How do you grip a surface that mixes greasy side chains, charges and exposed backbone? That is the problem posed by this site on a bacterial PemK/MazF family toxin, from a type II toxin-antitoxin system, where a helix bearing two phenylalanines lies near a chemically varied loop.

Target sequence: MRRGEVWWAELPQPAGRRPVVLLSRDAAYKVRTSVTVGLITRTMRAIPVEAPLSTKDGMSQQCVANLDDILTIPKTRLVERITTLSSQKMSAIGKAIFFALDLKP

The starting binder, an antibody Fv: VH: EVQLVQSGAEVKKPGSSVKVSCKASGGNFRRSVISWVRQAPGQGLEWMGAIFIFFNETNYAQKFQGRVTITADESTSTAYMELSSLRSEDTAVYYCARYDFDGEGETYWGQGTLVTVSS VL: NFMLTQPHSVSESPGKTVTISCTRSSGDIGSVLVQWYQQRPGSAPTTVIYENSPRASGVPDRFSGSIDSSSNSASLTISGLKTEDEADYYCQSYDVDTKSQIFGGGTKLTVL

Computed backbone of the complex, before any changes:
């Protein structure tokens, strides 16, 4: 598990089984029981908290990482890796996090 | 309440530049996008470009790339659009339009600025 | 950039229903949200529908927006037409690849 991987996650209802992008620093996956992830959804609002993803990124269809939905979950809830995002796409996710949390760039 | 007030009408000669201002009030200016959209007489709406103020990031329609510059001043809550190398076909009403990312999702429009390019 | 195609004009009698189409040339209409603007003569545009279907503040419930994936189009439907609805209507979407707003060509609605 590394930052920037996309995994299927088993989340509590009503979310259920969802794809998520791994956001924690790489070292966390070795030493922490829980890690931070961003939810991926199919509906795009075209707003700055969203990072667009497509089949070019290894997703099955066009979707978004929604950085208004940041969760800390047990690693045991990560069940299957889907893809690994490029550094350019992770930079876009970083910008979306800054906007979502109103951080000064 | 979100309001956008644009600078007044301008008459310009071909080859010159124009800079239109758009002063915003209400909402959170830093967390919005300001778009510039023009409308030639009897024609439809034509998107020119936008500024994402939070990141100071601009995107321009390919047609205007190299001629348009969009900027914002957070201290005065004012956006600007400058169009250079003016031609007669640039005669249009120029609108600013604001989308507040933390609002309900609707776009607010300025009153428009008529720019006339004539010799 | 993809294109959004609208009929140039539509007309209908007061009290009737009209539907204005907005067809996307490539890619899925449902992949990004669609806005609808009204522009009365001599006035700036105003928002009627945002994010496919919600009405903007102050817009009567006789205005509705919808998406049809089979025809790859969005629609603005105005029921109970009134003479004050006579205006130009524009659909708008977003091209995520070019980070550009895309406007339809506009539709002039005439109410007899």
């Amino acid at each position: 598990m590394r930052r920037g991987e996309v995994w299927w996650a088993e989340l509590p209802q009503p979310a259920g089984r969802r794809p998520v992008v791994l956001l924690s620093r790489d070292a966390a996956y070795k030493v922490r029981t829980s890690v931070t992830v961003g939810l991926i959804t199919r509906t795009m609002r075209a707003i700055p908290v969203e990072a667009p993803l497509s089949t070019k990124d290894g997703m099955s269809q066009q979707c978004v990482a929604n950085l208004d939905d940041i969760l800390t979950i047990p690693k045991t809830r990560l069940v299957e890796r889907i893809t690994t995002l490029s550094s350019q796409k992770m930079s876009a996710i970083g910008k979306a996090i800054f906007f979502a949390l109103d951080l000064k760039p | 309440e979100v309001q956008l007030v644009q600078s007044g009408a301008e008459v310009k000669k071909p080859g010159s530049s124009v800079k239109v201002s758009c002063k915003a009030s209400g909402g959170n200016f830093r967390r919005s996008v300001i778009s510039w959209v023009r409308q030639a007489p009897g024609q439809g709406l034509e998107w020119m470009g936008a500024i994402f103020i939070f990141f100071n990031e601009t995107n321009y329609a390919q047609k205007f790339q190299g001629r348009v510059t969009i900027t914002a001043d957070e201290s005065t809550s004012t956006a600007y659009m400058e169009l250079s190398s003016l031609r007669s076909e640039d005669t249009a009403v120029y609108y600013c339009a604001r989308y507040d990312f933390d609002g309900e999702g609707e776009t607010y429009w300025g009153q428009g600025t008529l720019v006339t390019v004539s010799s | 950039n993809f294109m959004l195609t609208q009929p140039h004009s539509v007309s209908e009698s007061p009290g009737k229903t009209v539907t204005i189409s907005c067809t996307r040339s490539s890619g899925d209409i449902g992949s990004v949200l669609v806005q609808w603007y009204q522009q009365r003569p001599g006035s700036a545009p105003t928002t009627v529908i945002y994010e496919n279907s919600p009405r903007a503040s102050g817009v009567p419930d006789r205005f509705s927006g919808s998406i049809d994936s089979s025809s790859n189009s969005a629609s603005l439907t105005i029921s109970g037409l009134k003479t004050e609805d006579e205006a130009d209507y524009y659909c708008q979407s977003y091209d995520v690849d070019t980070k550009s707003q895309i406007f339809g060509g506009g539709t002039k609605l005439t109410v007899l």

Every structure and binding outcome here comes from a computational prediction, not a measurement.

The prefixes H: and L: mark the binder's heavy and light chains, each numbered sequentially, and unprefixed residues belong to the target. Each variant is built on and compared with the baseline, the best design so far. Its substitutions carry forward only if it becomes the new baseline.

## Variant 1: H:Phe55 and L:Val96

In the binding loop CDR-H2, H:Phe55 rests against Lys95, Phe99 and Pro105, while L:Val96 in CDR-L3 touches Met44. Do H:p.Phe55Asp and L:p.Val96Gln leave the target bound more firmly?

Result: No, less firmly, by prediction. The binder cannot be placed reliably, but making two hydrophobic contacts polar plausibly costs packing.

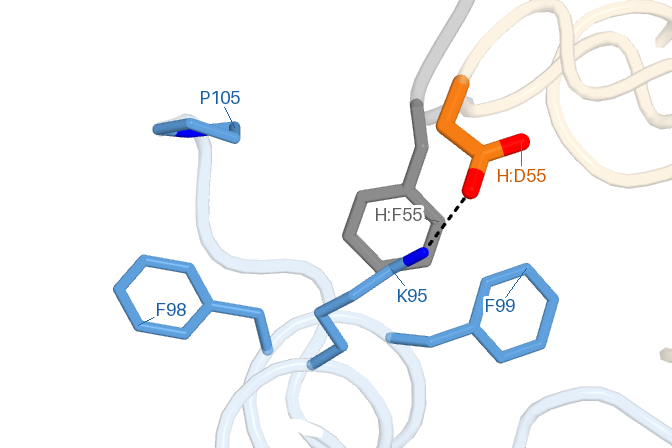
H:p.Phe55Asp, with the old side chain gray, the new one orange, and target Lys95, Phe98, Phe99 and Pro105 blue. In every panel, a dashed line is a polar contact in that particular model; the text follows the consensus of the predictions, so the two can differ.

## Variant 2: H:Arg31 and H:Phe55

H:Arg31 in CDR-H1 forms a salt bridge with Asp102, hydrogen-bonds to the Phe99 backbone and leans on both residues. H:Phe55 also covers Phe99. Does H:p.Arg31Lys with H:p.Phe55Glu weaken or strengthen the association?

Result: It greatly weakens the predicted association, leaving no dependable structure. Lysine keeps the charge without arginine's flat hydrogen-bonding group, and glutamate replaces a ring with a charge. Either could be responsible.

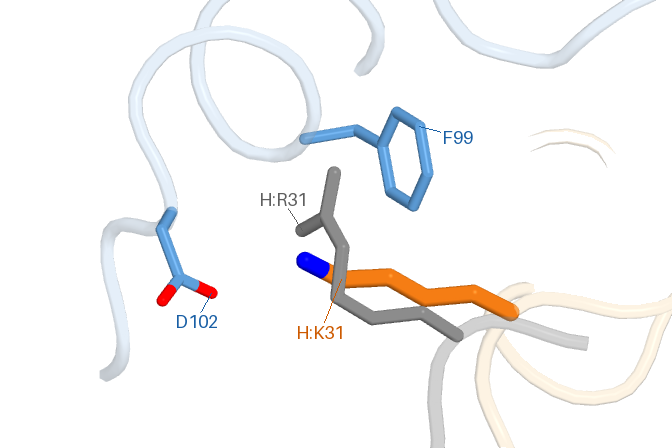
H:p.Arg31Lys beside target Phe99 and Asp102.

## Variant 3: H:Phe54 and H:Phe101

H:Phe54 in CDR-H2 contacts Phe98, Phe99, Asp102 and Pro105, and H:Phe101 in CDR-H3 spans Ile47, Pro48 and Phe99. Do H:p.Phe54Met and H:p.Phe101Val raise, lower or preserve binding?

Result: They lower predicted binding. The new contacts are uncertain, though the smaller side chains probably cover less of this hydrophobic patch.

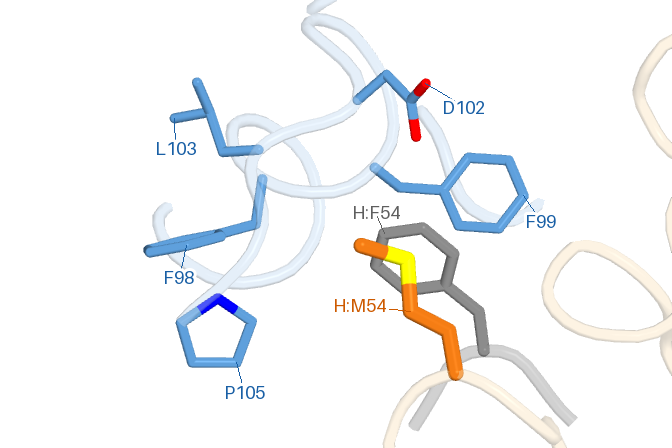
H:p.Phe54Met with target Phe98, Phe99, Asp102, Leu103 and Pro105.

## Variant 4: H:Phe55 alone

Suppose H:p.Phe55Met replaces the ring lying against Lys95, Phe99 and Pro105. Would that be an upgrade?

Result: No, a predicted downgrade, with the binder's placement unresolved. Methionine is still hydrophobic, which suggests that the ring's shape or rigidity matters too.

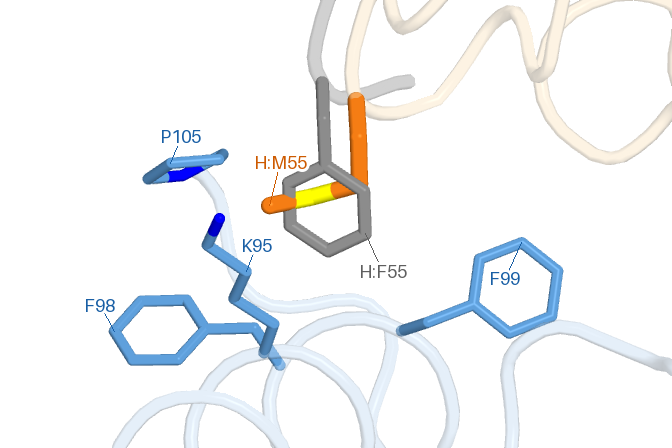
H:p.Phe55Met near target Lys95, Phe98, Phe99 and Pro105.

## Variant 5: H:Arg31 alone

H:p.Arg31His changes the residue that holds Asp102 and the Phe99 backbone. Does it make the association less stable?

Result: Yes, the modelled association is far less stable, and no trustworthy arrangement emerges. Histidine is shorter and usually neutral, so it probably cannot reproduce arginine's polar contacts.

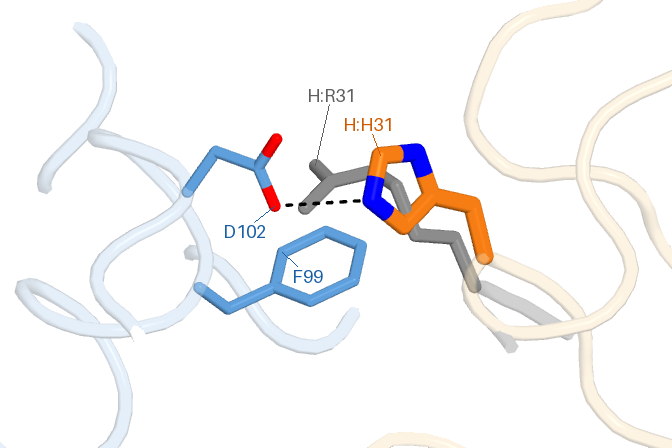
H:p.Arg31His beside target Phe99 and Asp102.

## Variant 6: H:Arg31 and L:Glu51

H:Arg31 pairs with Asp102, and L:Glu51 in CDR-L2 pairs with Arg45. Do H:p.Arg31Lys and L:p.Glu51Gln leave the target held more firmly?

Result: No, the predicted hold is much looser. The geometry is unclear, but reshaping one salt-bridge partner and neutralizing the other could disturb both pairs.

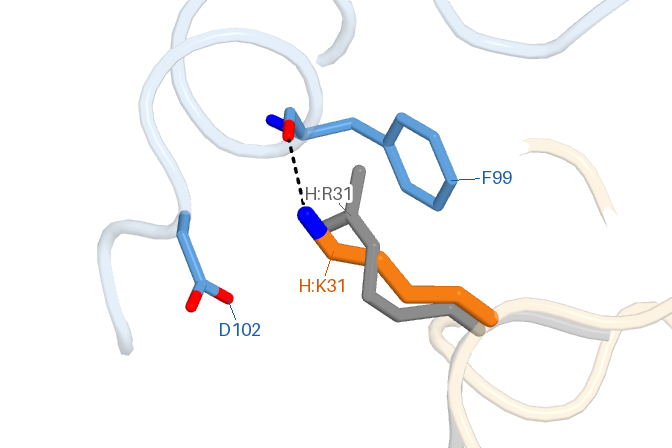
H:p.Arg31Lys with target Phe99 and Asp102.

## Variant 7: H:Phe52

H:Phe52 in CDR-H2 presses against Pro48 and Phe99. Does H:p.Phe52Ile weaken or strengthen the association?

Result: It greatly strengthens the predicted association and becomes the baseline. Isoleucine only grazes Pro48, and H:Phe54 loses Pro105, so these contacts do not explain the gain. Perhaps a smaller side chain relieves crowding where the target's loop meets its helix.

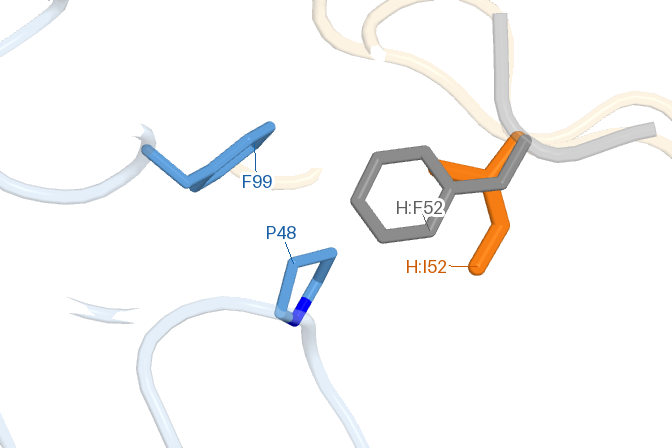
H:p.Phe52Ile near target Pro48 and Phe99.

## Variant 8: H:Arg31 and H:Tyr99

H:Arg31 still grips Phe99 and Asp102, while H:Tyr99 in CDR-H3 touches Ile47 and now hydrogen-bonds to Arg45. Would swapping in H:p.Arg31Thr and H:p.Tyr99Asn be an upgrade?

Result: No, a computed downgrade. Threonine retains only packing against Phe99, and asparagine makes no lasting contact. H:Arg30 picks up a salt bridge to Asp102, apparently without making up the loss.

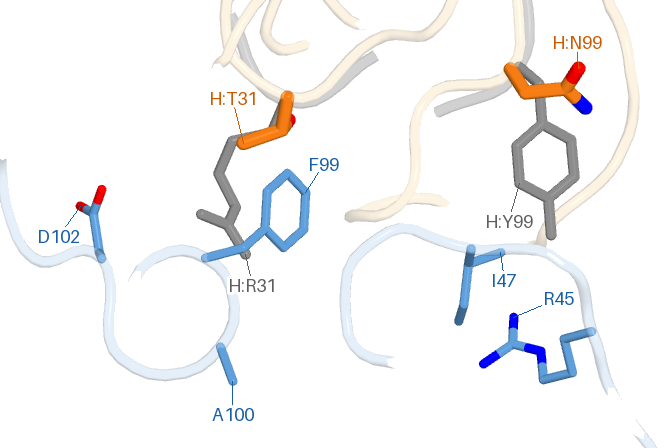
H:p.Arg31Thr and H:p.Tyr99Asn with target Arg45, Ile47, Phe99 and Asp102.

## Variant 9: L:Ser31 and L:Leu33

In CDR-L1, L:Ser31 and L:Leu33 both form backbone-to-backbone hydrogen bonds with Met44, and the leucine also touches Thr43 and Arg45. Do L:p.Ser31Gln and L:p.Leu33Ala raise, lower or preserve binding?

Result: They raise predicted binding, and both join the baseline. The backbone bonds survive, though alanine gives up leucine's packing. Glutamine lies against Met44 and Gln62 and hydrogen-bonds to the backbones of Arg42 and Gln62. Its reach may help, as may the room alanine frees.

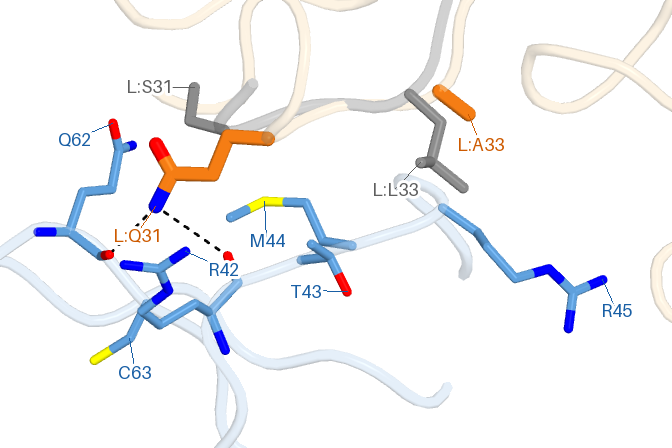
L:p.Ser31Gln and L:p.Leu33Ala with target Arg42, Thr43, Met44, Arg45 and Gln62.

## Variant 10: H:Gly105 and L:Gln31

H:Gly105 in CDR-H3 has no consistent target contact, whereas L:Gln31 links Arg42, Met44 and Gln62. Do H:p.Gly105Leu and L:p.Gln31Ser make the association less stable?

Result: Yes, predicted stability falls. Leucine reaches Ile47, but serine keeps only the Met44 backbone bond. Elsewhere, contacts form with Thr43, Ala46 and Pro52, while Arg45 loses its bonds to H:Tyr99 and L:Glu51. The losses seem to outweigh the gains.

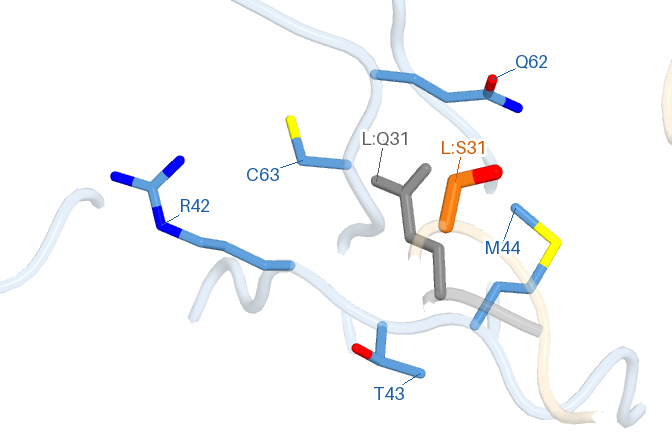
L:p.Gln31Ser near target Arg42, Met44 and Gln62.

## Variant 11: L:Gln31 alone

L:p.Gln31Ser by itself shortens the side chain that reaches Arg42 and Gln62. Is the target bound more firmly?

Result: No, less firmly in the model. Serine again keeps just the backbone bond, and Arg45 loses the same bonds. This isolates a benefit from glutamine, probably through its longer reach and a steadying of nearby contacts.

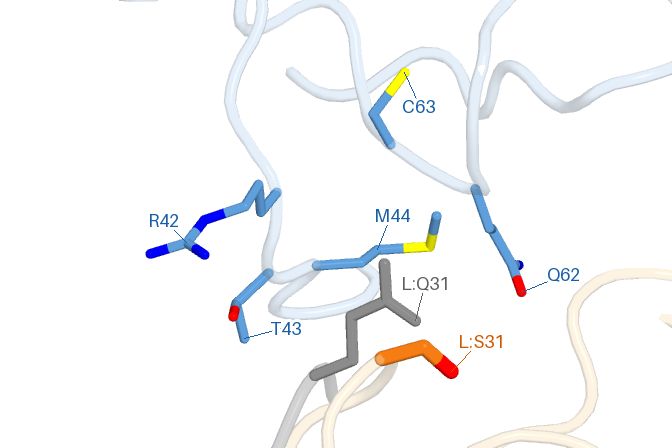
L:p.Gln31Ser with target Arg42, Thr43, Met44, Gln62 and Cys63.

## Variant 12: L:Gln31 and L:Val32

Next to L:Gln31 and its bonds to Arg42 and Gln62, L:Val32 rests on Met44. Does L:p.Gln31Asn with L:p.Val32Phe weaken or strengthen the association?

Result: It sharply weakens the computed association. Both new residues contact Met44 and Gln62, but glutamine's side-chain hydrogen bonds vanish, as does the bond from H:Tyr99 to Arg45. Asparagine may be too short, phenylalanine too bulky, or both.

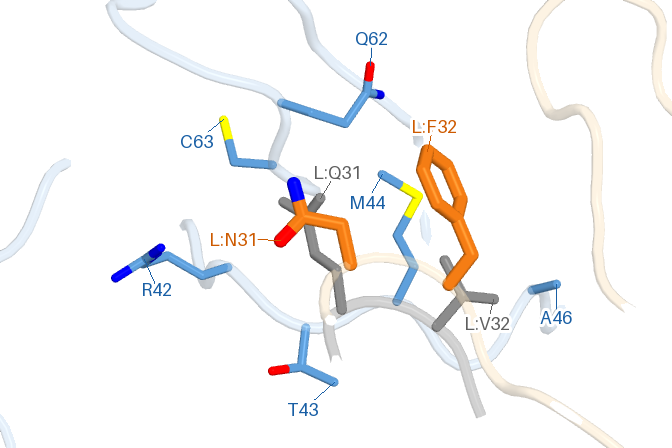
L:p.Gln31Asn and L:p.Val32Phe near target Arg42, Met44, Ala46 and Gln62.

## Variant 13: H:Phe55 and L:Val32

H:Phe55 now covers Lys95 and Phe99, and L:Val32 touches Met44. Do H:p.Phe55Leu and L:p.Val32Met raise, lower or preserve binding?

Result: They lower predicted binding greatly, and the complex has no reliable geometry. That fits a preference for a ring at H:55, although the methionine could share the blame.

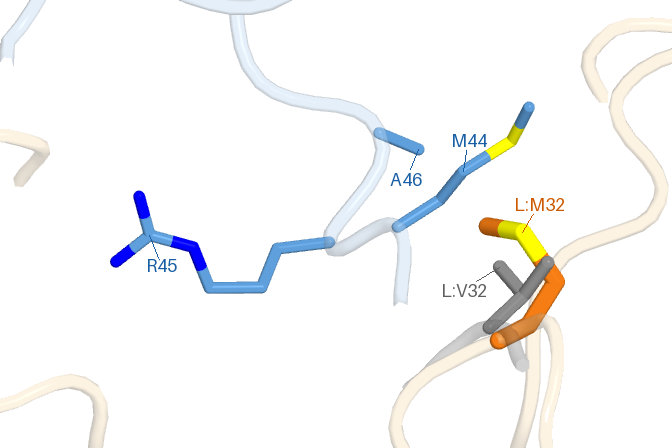
L:p.Val32Met beside target Met44, Arg45 and Ala46.

## Variant 14: L:Gln31 and L:Glu51

L:Gln31 bonds to Arg42 and Gln62, and L:Glu51 pairs with Arg45. Suppose L:p.Gln31Thr and L:p.Glu51Asp shorten both. Would that be an upgrade?

Result: No, a predicted downgrade. Aspartate keeps the salt bridge, threonine keeps the Met44 backbone bond and touches Gln62, and other light-chain residues gain contacts. Losing glutamine's side-chain hydrogen bonds is a plausible cause, though not an isolated one.

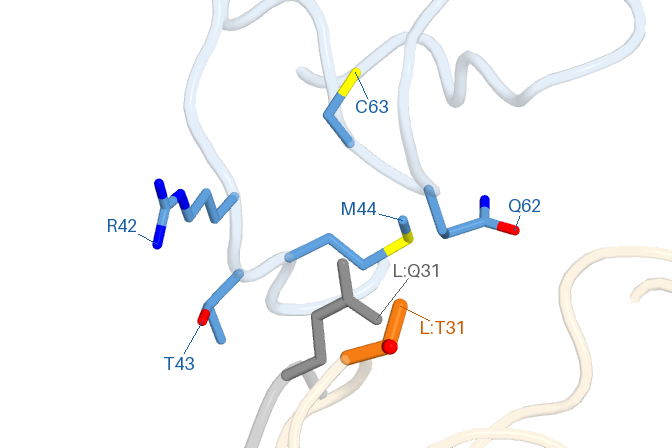
L:p.Gln31Thr near target Arg42, Met44 and Gln62.

## Variant 15: H:Val33 and H:Tyr99

H:Val33 in CDR-H1 makes no persistent target contact, while H:Tyr99 engages Arg45 and Ile47. Do H:p.Val33Ser and H:p.Tyr99Val make the association less stable?

Result: No, it is predicted to become more stable, and both substitutions enter the baseline. Neither new residue holds the target steadily. L:Ala33 gains contact with Arg45, and L:Val32 eases off Met44. These contacts leave the improvement unexplained.

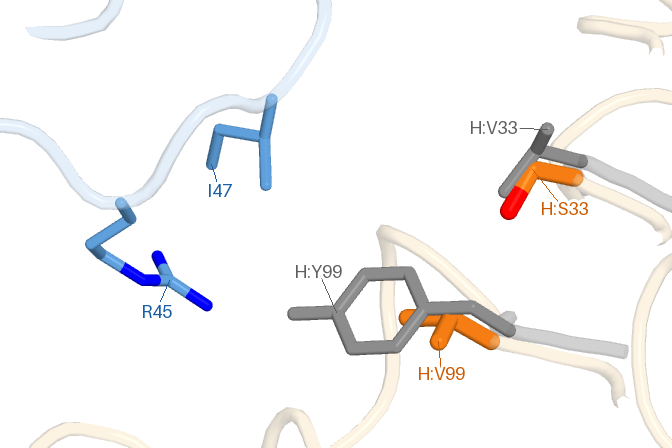
H:p.Tyr99Val and H:p.Val33Ser with target Arg45 and Ile47.

## Variant 16: H:Gly105 and L:Gln31 again

H:Gly105 now brushes Arg45, and L:Gln31 still links Arg42, Met44 and Gln62. Do H:p.Gly105Leu and L:p.Gln31Tyr leave the target bound more firmly?

Result: Yes, more firmly by prediction, making this the baseline. Leucine settles against Arg45 and Ile47. Tyrosine keeps the Met44 backbone bond, lies across Met44, Gln62 and Cys63, and hydrogen-bonds to the Cys63 backbone. L:Val96 gains Pro52 as L:Ala33 loses Arg45. Both larger side chains may fill spare space, so neither earns sole credit.

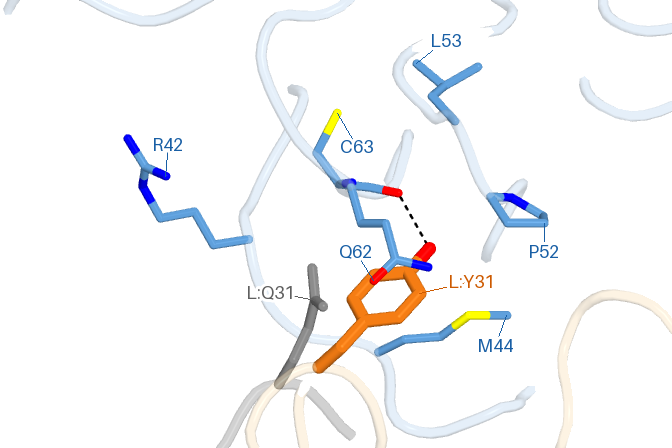
L:p.Gln31Tyr among target Met44, Pro52, Gln62 and Cys63.

## Variant 17: H:Arg31 and H:Glu57

H:Arg31 holds Phe99 and Asp102, and H:Glu57 in CDR-H2 forms a salt bridge with Lys95. Does H:p.Arg31Ser with H:p.Glu57Pro weaken or strengthen the association?

Result: It weakens the modelled association. Serine only rests against Phe99, and proline finds no stable partner. The lost charge pairs and backbone hydrogen bond are the likely cost.

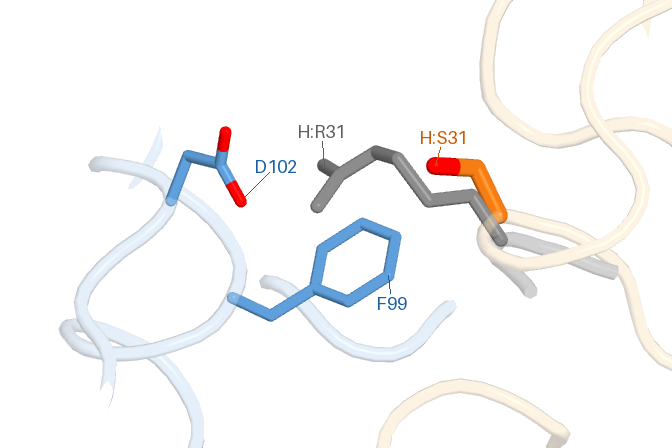
H:p.Arg31Ser beside target Phe99 and Asp102.

## Variant 18: L:Val32 and L:Ala33

L:Val32 skims Met44 and Ala46, while L:Ala33 shares a backbone hydrogen bond with Met44. Do L:p.Val32Phe and L:p.Ala33Met raise, lower or preserve binding?

Result: They lower predicted binding. Both new side chains touch Met44, and L:Met33 also reaches Arg45, but its backbone bond is gone. Extra bulk may push the two backbones apart.

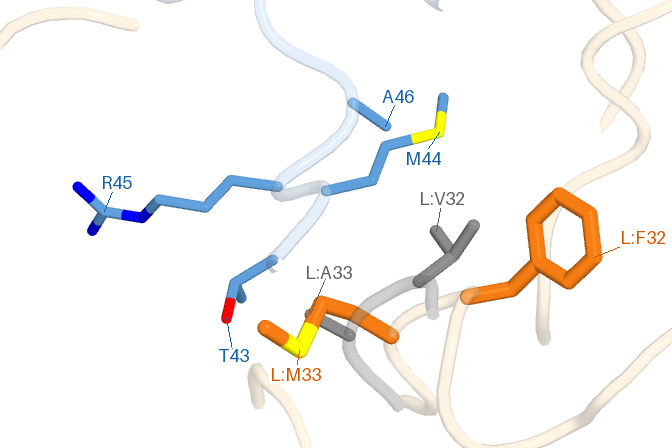
L:p.Ala33Met and L:p.Val32Phe along target Thr43, Met44, Arg45 and Ala46.

## What the predictions favor

The best design is variant 16, predicted to bind far better than the start. It carries H:p.Val33Ser, H:p.Phe52Ile, H:p.Tyr99Val, H:p.Gly105Leu, L:p.Ser31Tyr and L:p.Leu33Ala, and its interface is modelled with confidence.

Final sequence: VH: EVQLVQSGAEVKKPGSSVKVSCKASGGNFRRSSISWVRQAPGQGLEWMGAIIIFFNETNYAQKFQGRVTITADESTSTAYMELSSLRSEDTAVYYCARVDFDGELETYWGQGTLVTVSS VL: NFMLTQPHSVSESPGKTVTISCTRSSGDIGYVAVQWYQQRPGSAPTTVIYENSPRASGVPDRFSGSIDSSSNSASLTISGLKTEDEADYYCQSYDVDTKSQIFGGGTKLTVL

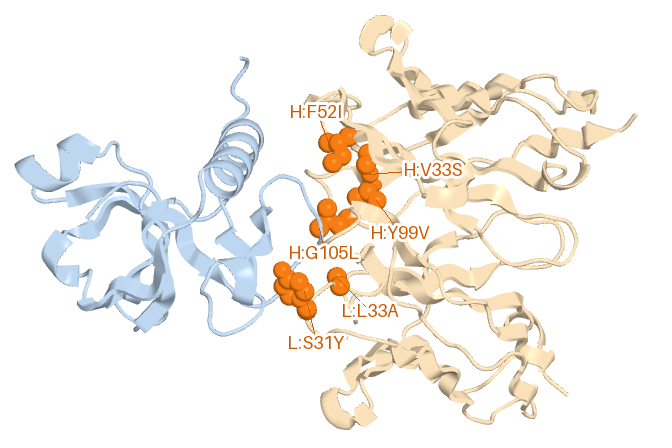
The final complex, with the target pale blue, the binder pale orange and side chains that differ from the start as orange spheres.

Around the target's helix, the predictions favor arginine at H:31 to engage Asp102 and the Phe99 backbone, and aromatic rings at H:54, H:55 and H:101 to surround Phe99. Nearby, H:52 does much better with compact isoleucine than with another ring, and H:Glu57 complements Lys95. Single substitutions support the choices at H:31, H:52 and H:55, while the others rest on paired changes.

Along the target's loop, they favor backbone pairing of L:31 and L:33 with Met44. L:31 suits a side chain long enough to hydrogen-bond to the target's backbone, such as glutamine or tyrosine, with modest neighbors at L:32 and L:33. H:Leu105, L:Tyr94 and L:Val96 supply hydrophobic cover, and L:Glu51 sits against Arg45.

The changes to avoid are replacing H:Arg31, giving up the H:Phe55 ring, shortening L:31, and crowding L:32 and L:33. Extra contacts alone are a poor guide here, since some variants gain them and still fall in predicted binding.